Substitutions in a nanobody against an HTH marR-type domain-containing protein

Target, an HTH marR-type domain-containing protein: MVCFGVYSASHAFTQAYRRVLAPWKLTYPQYLVIVALGEQEPRSVKELGEELFLDSGTLSPLIRRLEARGVVSRSRSPHDERVVEVALTDDGRALRSELSVVGAEIARCTGLTEEKARMLLDVVHDLNRVMRTTDEAIAS

Starting nanobody, numbered sequentially rather than by an antibody scheme: QVQLQESGGGLVQAGGSLRLSCVASGRISSTDLMVWFRQAPGKERKFVAAISRGRTAYAESVKGRFTISRDNAKNTVHLQMNSLKPEDTAVYYCHSDGIGLFFSYWGKGTQVTVSS

Modelled complex:
């Protein structure tokens, strides 16, 4: 029951993130955007969507809410004004750093060892890559 | 496995300076986020400063006084603390969120005491 195992695990992670992120009043997708920008900024909305598997219809309102909260800023690219770039503000970088404890809280809930977590990450990353490539090929 | 070791704490007069170091051993994840937290007696740990891939962040209370930097050759992060105030008195902890953002590594802490 590989598919059901993945489905049920995903639900368990979603519930855990809801609890752990509550003190910061962040949704899981908002947390992921903050983390992604912490790794590299500025980023275009398209680049964020590709990395996080989120379309612009989901991502743009989410970024607008983060901007209203003072966590990110949006600007036009100096190289192409049609491109909107997103970056952390000073407050956003501080928030990203405070959130560094979130992963450990989730890890505690799962009981995964570091070794098993690496193995799981490699497997699910490869699965996502293959399945998304297959979906794109079928749709065209 | 990552191990973190802080050093450079001590007693200093208000207005003085200290330089903290955090040496990481073992393999750190691709994020390379290193964070300084501090904990005053009877208080919760609070964010101080962070560095990741050349970007820095500071708590408002330390902006302009503290500078975080990284020495990649020695796998070491430094916190230069200038214009120290009694309110900066705390145990300072080095922290990394590790592999895949799933784990958390803490040093044992170094005491900083600022006398008036």
């Amino acid at each position: 029951m590989v598919c059901f195992g993945v489905y049920s695990a995903s639900h368990a992670f979603t519930q855990a993130y809801r609890r752990v992120l509550a003190p910061w009043k962040l949704t899981y997708p908002q947390y992921l955007v903050i983390v992604a920008l912490g790794e590299q900024e500025p980023r275009s909305v398209k680049e964020l969507g590709e990395e996080l598997f989120l379309d612009s219809g989901t991502l743009s309102p989410l970024i607008r809410r983060l901007e209203a909260r003072g966590v990110v800023s949006r600007s036009r690219s100096p190289h192409d004004e049609r491109v909107v770039e997103v970056a952390l503000t000073d407050d956003g970088r501080a928030l990203r750093s405070e959130l560094s404890v979130v992963g450990a809280e989730i890890a505690r809930c799962t009981g995964l060892t570091e070794e098993k977590a690496r193995m799981l990450l490699d497997v699910v990353h490869d699965l996502n890559r293959v399945m998304r490539t297959t979906d794109e090929a079928i749709a065209s | 496995q990552v191990q973190l070791q802080e050093s450079g704490g001590g007693l200093v007069q208000a207005g003085g300076s200290l330089r903290l170091s955090c040496v990481a051993s073992g393999r750190i994840s691709s994020t390379d986020l290193m964070v300084w937290f501090r904990q005053a007696p009877g208080k919760e740990r609070k964010f101080v400063a962070a560095i990741s891939r050349g970007r820095t962040a500071y708590a408002e209370s330390v902006k302009g006084r503290f500078t975080i930097s990284r020495d990649n050759a020695k796998n070491t992060v430094h916190l230069q603390m200038n214009s120290l105030k009694p309110e900066d008195t705390a145990v300072y902890y080095c922290h990394s969120d590790g592999i895949g953002l799933f784990f958390s590594y803490w040093g044992k802490g170094t005491q900083v005491t600022v006398s008036s």

Every structure and binding outcome here is a computed prediction, with no measurement behind it.

1. The mutant L33F, in CDR1, is predicted to bind far more weakly than the starting design. Leu33 lies lightly against the target's Arg96, Ser97 and Ser100, all on one helix. With phenylalanine there, the calculation finds no reliable placement for the nanobody, so there are no new contacts to inspect. The rigid ring may be hard to accommodate in these surroundings. The starting design remains the incumbent, the best design so far and the parent of the next mutant.

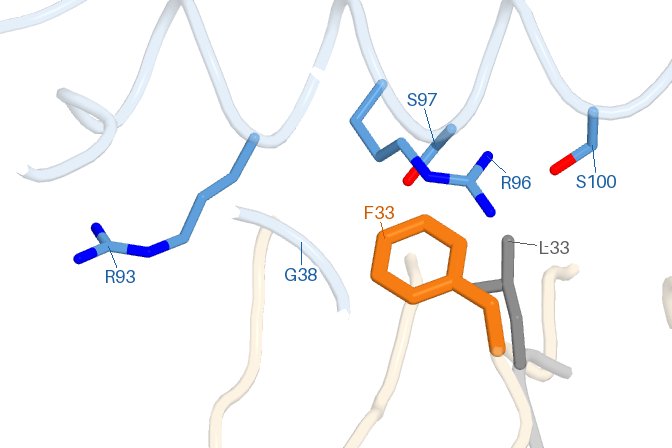
L33F is shown near target Arg96, Ser97 and Ser100, with the old side chain gray, the new one orange and target residues blue. Here and below, any dashes link polar atoms that lie close in one sampled model; a bond that most other predictions lack is treated as absent in the text.

2. With L101R, in CDR3, the modelled interaction gets stronger. Leu101 makes a hydrophobic contact with target Val35, whereas arginine forms a salt bridge with target Glu39. The binder's Arg53 also gains a hydrogen bond to the backbone of that glutamate. The new positive charge sits near target Arg96, but the pairing with Glu39 apparently outweighs any repulsion. L101R is carried forward.

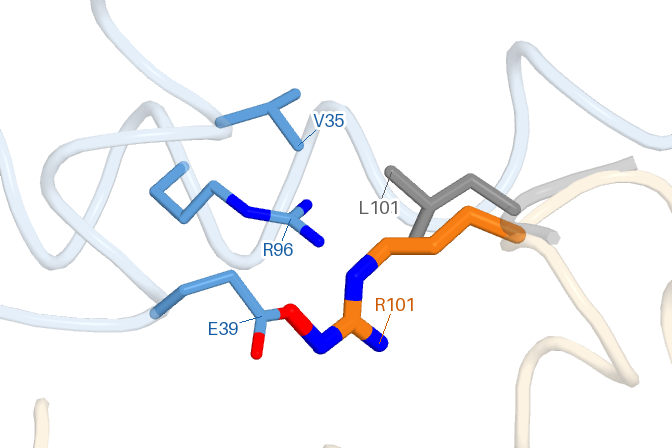
L101R is shown with target Val35, Glu39 and Arg96.

3. R27K/S104T comes out far behind the incumbent in the prediction. Position 27, in CDR1, has no lasting contact with the target as either arginine or lysine. In CDR3, Ser104 only grazes target Ala104, while threonine presses against it with an added methyl group. A branched side chain may crowd this spot, although the paired substitutions prevent us from assigning the loss to it. Neither is kept.

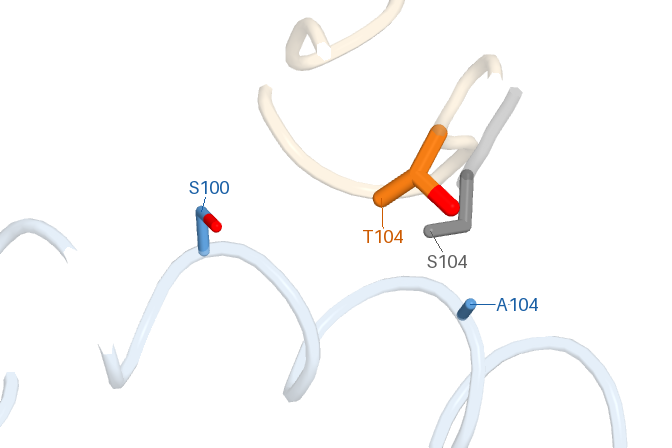
S104T is shown beside target Ser100 and Ala104.

4. L33F/S52H is favored by the calculation. Phe33 rests against target Arg96, which leucine only brushed. In CDR2, Ser52 hardly reaches target Gly38, but the longer histidine makes a hydrogen bond to its backbone. Recall that L33F alone is strongly disfavored in the starting design. Its effect evidently depends on context, and His52, the inherited Arg101 or both may steady a pose that accepts the ring. Both substitutions join the incumbent.

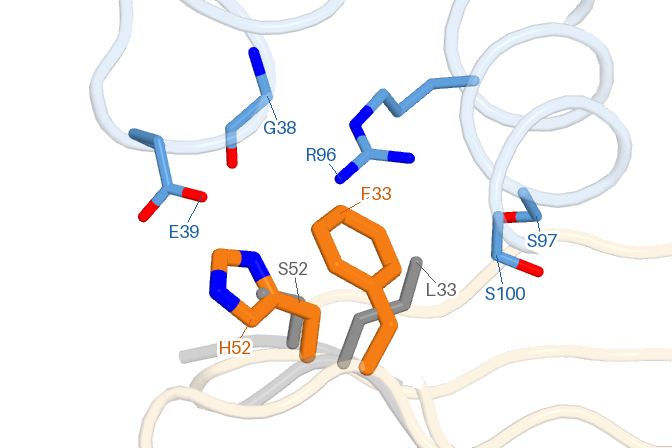
L33F/S52H is shown with target Gly38, Glu39, Arg96, Ser97 and Ser100.

5. For S104R, predicted affinity is much lower. The small CDR3 serine sits just within reach of target Ser100, Val101 and Ala104, and the arginine mutant yields no trustworthy model of the complex. A plausible reading, consistent with the threonine in mutant 3, is that this position lies too close to the target helix to take a larger side chain. Ser104 stays.

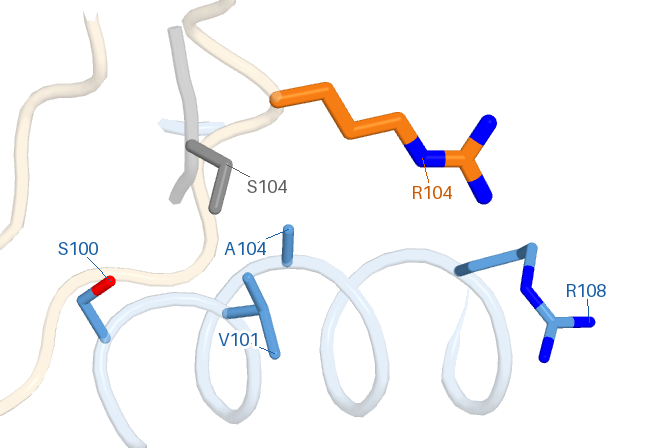
S104R is shown with target Ser100, Val101, Ala104 and Arg108.

6. The triple mutant I28T/A50G/R55Q is predicted to bind more tightly. Position 28, in CDR1, makes no consistent contact before or after, and position 50, in CDR2, stays at the edge of target Ser97. Also in CDR2, Arg55 gives up a salt bridge with target Glu41, leaving a glutamine that skims Glu41 and Arg93. Elsewhere, the binder's Phe33 and Val35 settle onto target Ser97, while its Asp32 comes near the similarly charged target Glu39. Closer seating on the helix may compensate for the electrostatic costs, but no single substitution can take the credit. All three are carried forward.

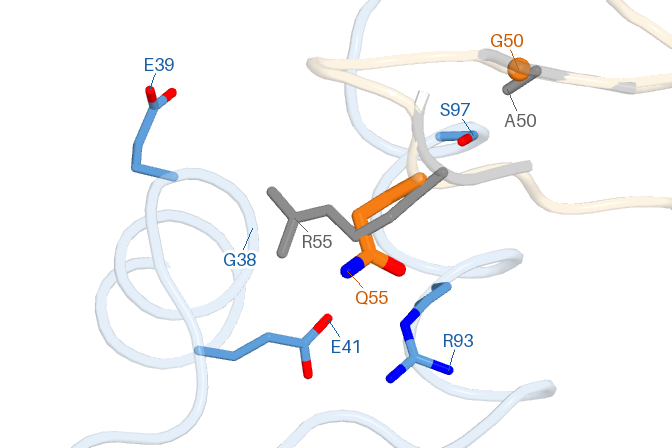
A50G/R55Q is shown with target Glu41, Arg93 and Ser97.

7. R101W is disfavored by the calculation. In CDR3, tryptophan lies against target Val35 and Glu39 and donates a hydrogen bond to the latter, but the salt bridge is gone. The binder's His52 gains a hydrogen bond to the same glutamate, and its Ile99 meets target Arg118. Since these additions and the relief of like-charge contacts do not make up the difference, a positive charge opposite Glu39 seems more valuable than a large ring. The incumbent keeps Arg101.

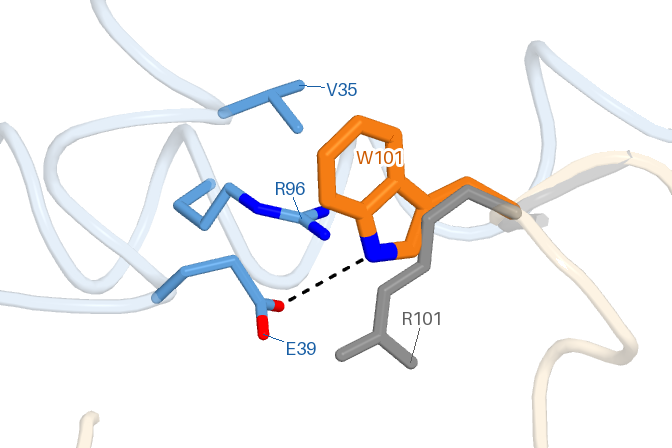
R101W is shown with target Val35, Glu39 and Arg96.

8. With D97S/R101K, both in CDR3, the modelled interaction gets weaker. Lysine preserves the salt bridge to target Glu39 and avoids the close approach to target Arg96. Serine, however, loses the salt bridge that Asp97 makes with Arg96, along with most of its contact with target Ser100. A new backbone hydrogen bond links binder Phe102 to target Ala104. The missing acid is the likelier cause of the decline, though lysine is not tested alone. The mutant is set aside.

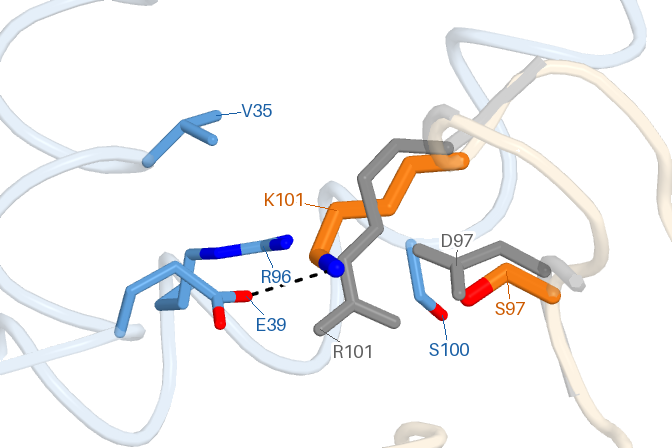
D97S/R101K is shown with target Val35, Glu39, Arg96 and Ser100.

9. H95V is predicted to bind much more weakly. At the base of CDR3, His95 hydrogen-bonds to target Ser100 and fits against both Ser100 and Val101. Valine is shorter, has no polar side-chain atoms and scarcely reaches Ser100. Contacts appear elsewhere, including binder Phe37 with target Glu98 and binder Phe102 with target Thr110, without rescuing the design. This single substitution suggests that the histidine's combination of reach and hydrogen bonding matters greatly, and His95 is retained.

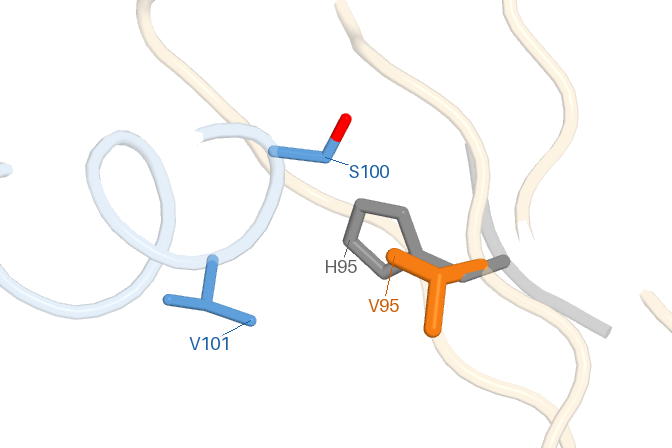
H95V is shown beside target Ser100 and Val101.

10. F33Y/R101W/S104G comes out behind in the prediction. In CDR1, Tyr33 keeps the ring's contacts with target Arg96 and Ser97 and adds a hydrogen bond to the backbone of target Gly38. In CDR3, Trp101 again trades the salt bridge for packing against target Val35 and Glu39, and Gly104 has only a glancing contact with target Ala104. R101W is disfavored alone and could account for this outcome, so we learn little about the tyrosine or glycine. The incumbent stands.

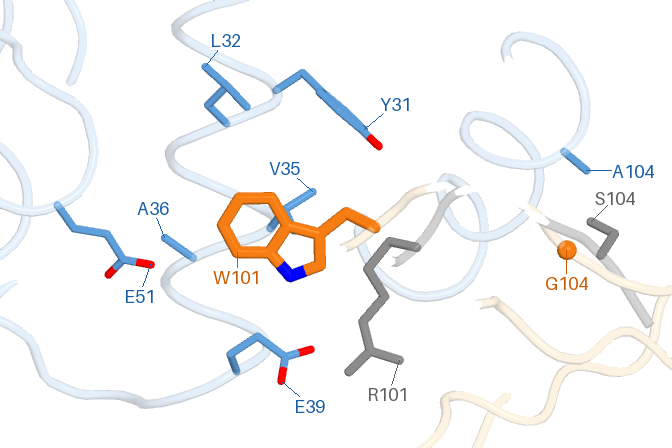
R101W/S104G is shown with target residues including Val35, Glu39 and Ala104.

11. For R101W/F103A, predicted affinity is lower. This time the tryptophan leaves target Glu39 and lies against target Gly103 and Ile106. Nearby in CDR3, Phe103 normally covers target Ala107, Thr113, Glu114 and Ala117, whereas alanine merely brushes target Ala104. The binder's Phe102 also loses touch with target Phe13. The loop thus sheds both a salt bridge and aromatic packing, and the separate cost of F103A is unclear. Neither substitution is adopted.

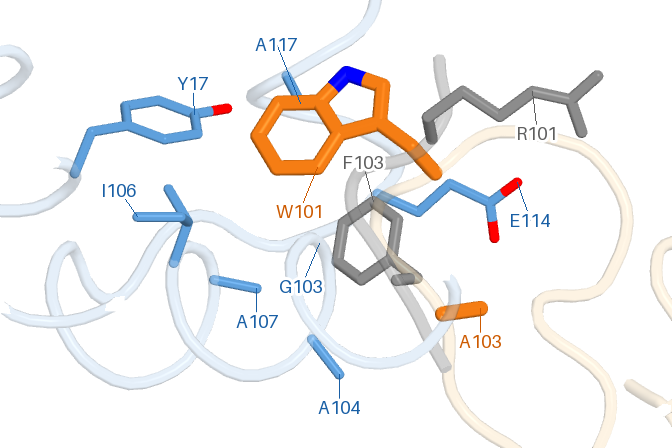
R101W/F103A is shown with target Gly103, Ile106, Ala107, Glu114 and Ala117.

12. R53N/S104T is strongly disfavored by the calculation. In CDR2, Arg53 hydrogen-bonds to the backbone of target Glu39, a residue the shorter asparagine hardly contacts. Thr104 again presses on target Ala104, and binder Phe33 gains contact with target Gly38 while losing target Ser97. Mutants 3 and 12 share S104T and a large decline, which supports the idea of crowding at 104, although the lost hydrogen bond may contribute here. The incumbent is unchanged.

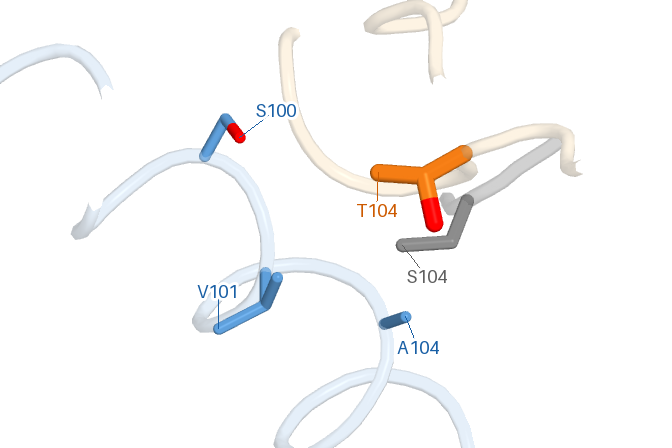
S104T is shown with target Ser100, Val101 and Ala104.

13. F33I/D97E comes out ahead in the prediction. In CDR1, Ile33 retains the contacts with target Arg96 and Ser97 and extends them to Ser100. In CDR3, Glu97 is one methylene longer than aspartate and preserves both the salt bridge to Arg96 and the packing against Ser100. The binder's CDR2 also engages more closely: His52 rests on target Gly38 and hydrogen-bonds to target Glu39, and Arg53 lies against that glutamate. Binder Asp32 no longer sits near Glu39. The two substitutions may together let the loops seat better, and this mutant becomes the incumbent.

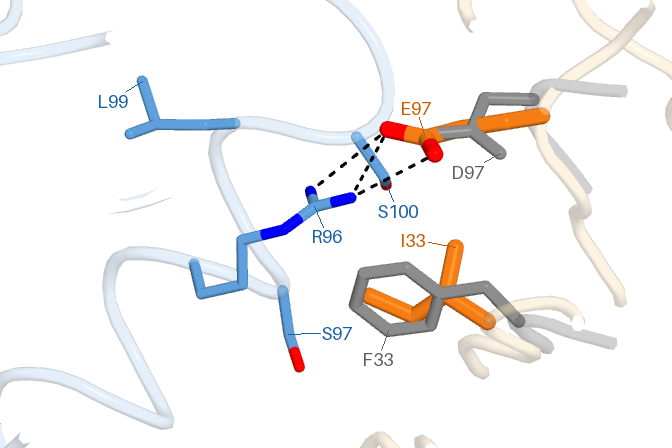
F33I/D97E is shown with target Arg96, Ser97, Leu99 and Ser100.

14. With H95Q/E97R, the modelled interaction gets far weaker. No dependable pose emerges, so we can reason only from the incumbent's CDR3 contacts. Arginine at 97 would replace the salt bridge to target Arg96 with a meeting of positive charges, and glutamine may not reproduce the fit of His95 against target Ser100 and Val101. Either could be damaging, and both are discarded.

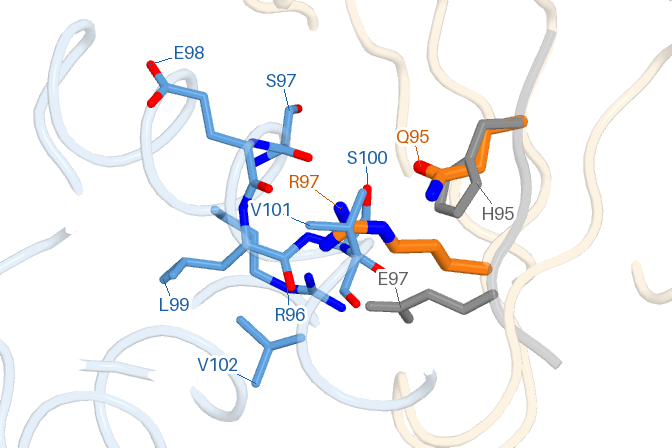
H95Q/E97R is laid onto the incumbent's pose, with target residues including Arg96, Ser100 and Val101.

15. I33E/Q55R/E97S leaves predicted affinity about the same. Serine at binder position 97 gives up the CDR3 salt bridge to target Arg96, but Glu33 now supplies one from CDR1 and hydrogen-bonds to target Ser97. In CDR2, Arg55 restores the salt bridge to target Glu41 and lies against target Arg93. The binder's His52 and Arg53 lose their hydrogen bonds to target Glu39, while His52 and Arg101 gain others to target Arg96. The gains and losses appear to cancel, hinting that the acid facing Arg96 can come from either loop. With no improvement, the incumbent stays.

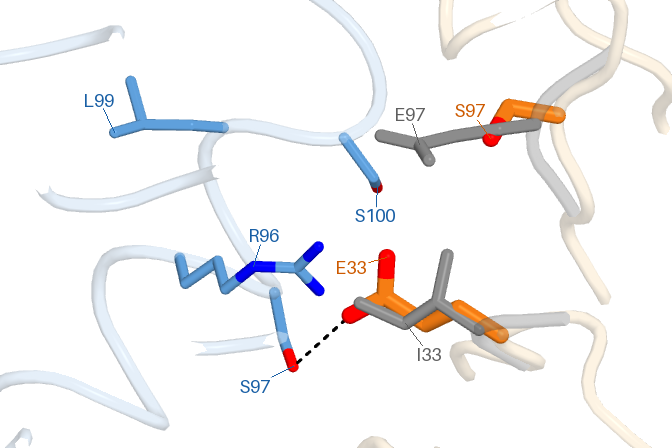
I33E/E97S is shown with target Arg96, Ser97, Leu99 and Ser100.

The best design overall is mutant 13, which differs from the start by I28T/L33I/A50G/S52H/R55Q/D97E/L101R. It is predicted to bind far more tightly than the starting nanobody, and its interface is modelled with confidence.

Final sequence: QVQLQESGGGLVQAGGSLRLSCVASGRTSSTDIMVWFRQAPGKERKFVAGIHRGQTAYAESVKGRFTISRDNAKNTVHLQMNSLKPEDTAVYYCHSEGIGRFFSYWGKGTQVTVSS

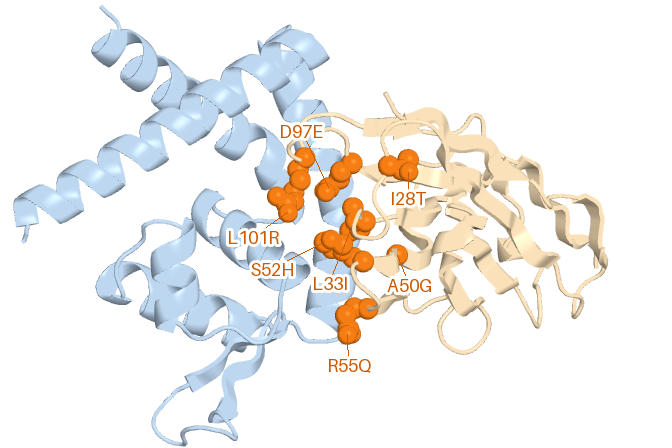
The final complex is shown with the target pale blue, the binder pale orange and the side chains that differ from the start as orange spheres.

For this target, the predictions favor a binder that answers two neighboring charges, Glu39 and Arg96. At binder position 101, arginine pairs with Glu39 and is preferred to leucine or tryptophan. An acid at position 97 pairs with Arg96, and glutamate there is favored together with isoleucine at 33. In CDR2, His52 and Arg53 provide side chains long enough to hydrogen-bond to target Gly38 and Glu39. Not every salt bridge is required, since the best design does without the one to target Glu41.

Along the target helix bearing Ser100, the predictions favor histidine at binder position 95 and a small residue, serine, at 104. Aromatic side chains supply much of the remaining modelled interface, although their individual contributions are not isolated. Framework Phe37, Phe47 and Trp106 cover the target from Ala94 to Val101, while CDR3 Phe102 and Phe103 occupy the patch around target Ile106, Ala107 and Ala117. The changes to avoid are enlarging position 104, replacing His95 with a short nonpolar residue, removing the positive charge at 101, and leaving target Arg96 without an acidic partner.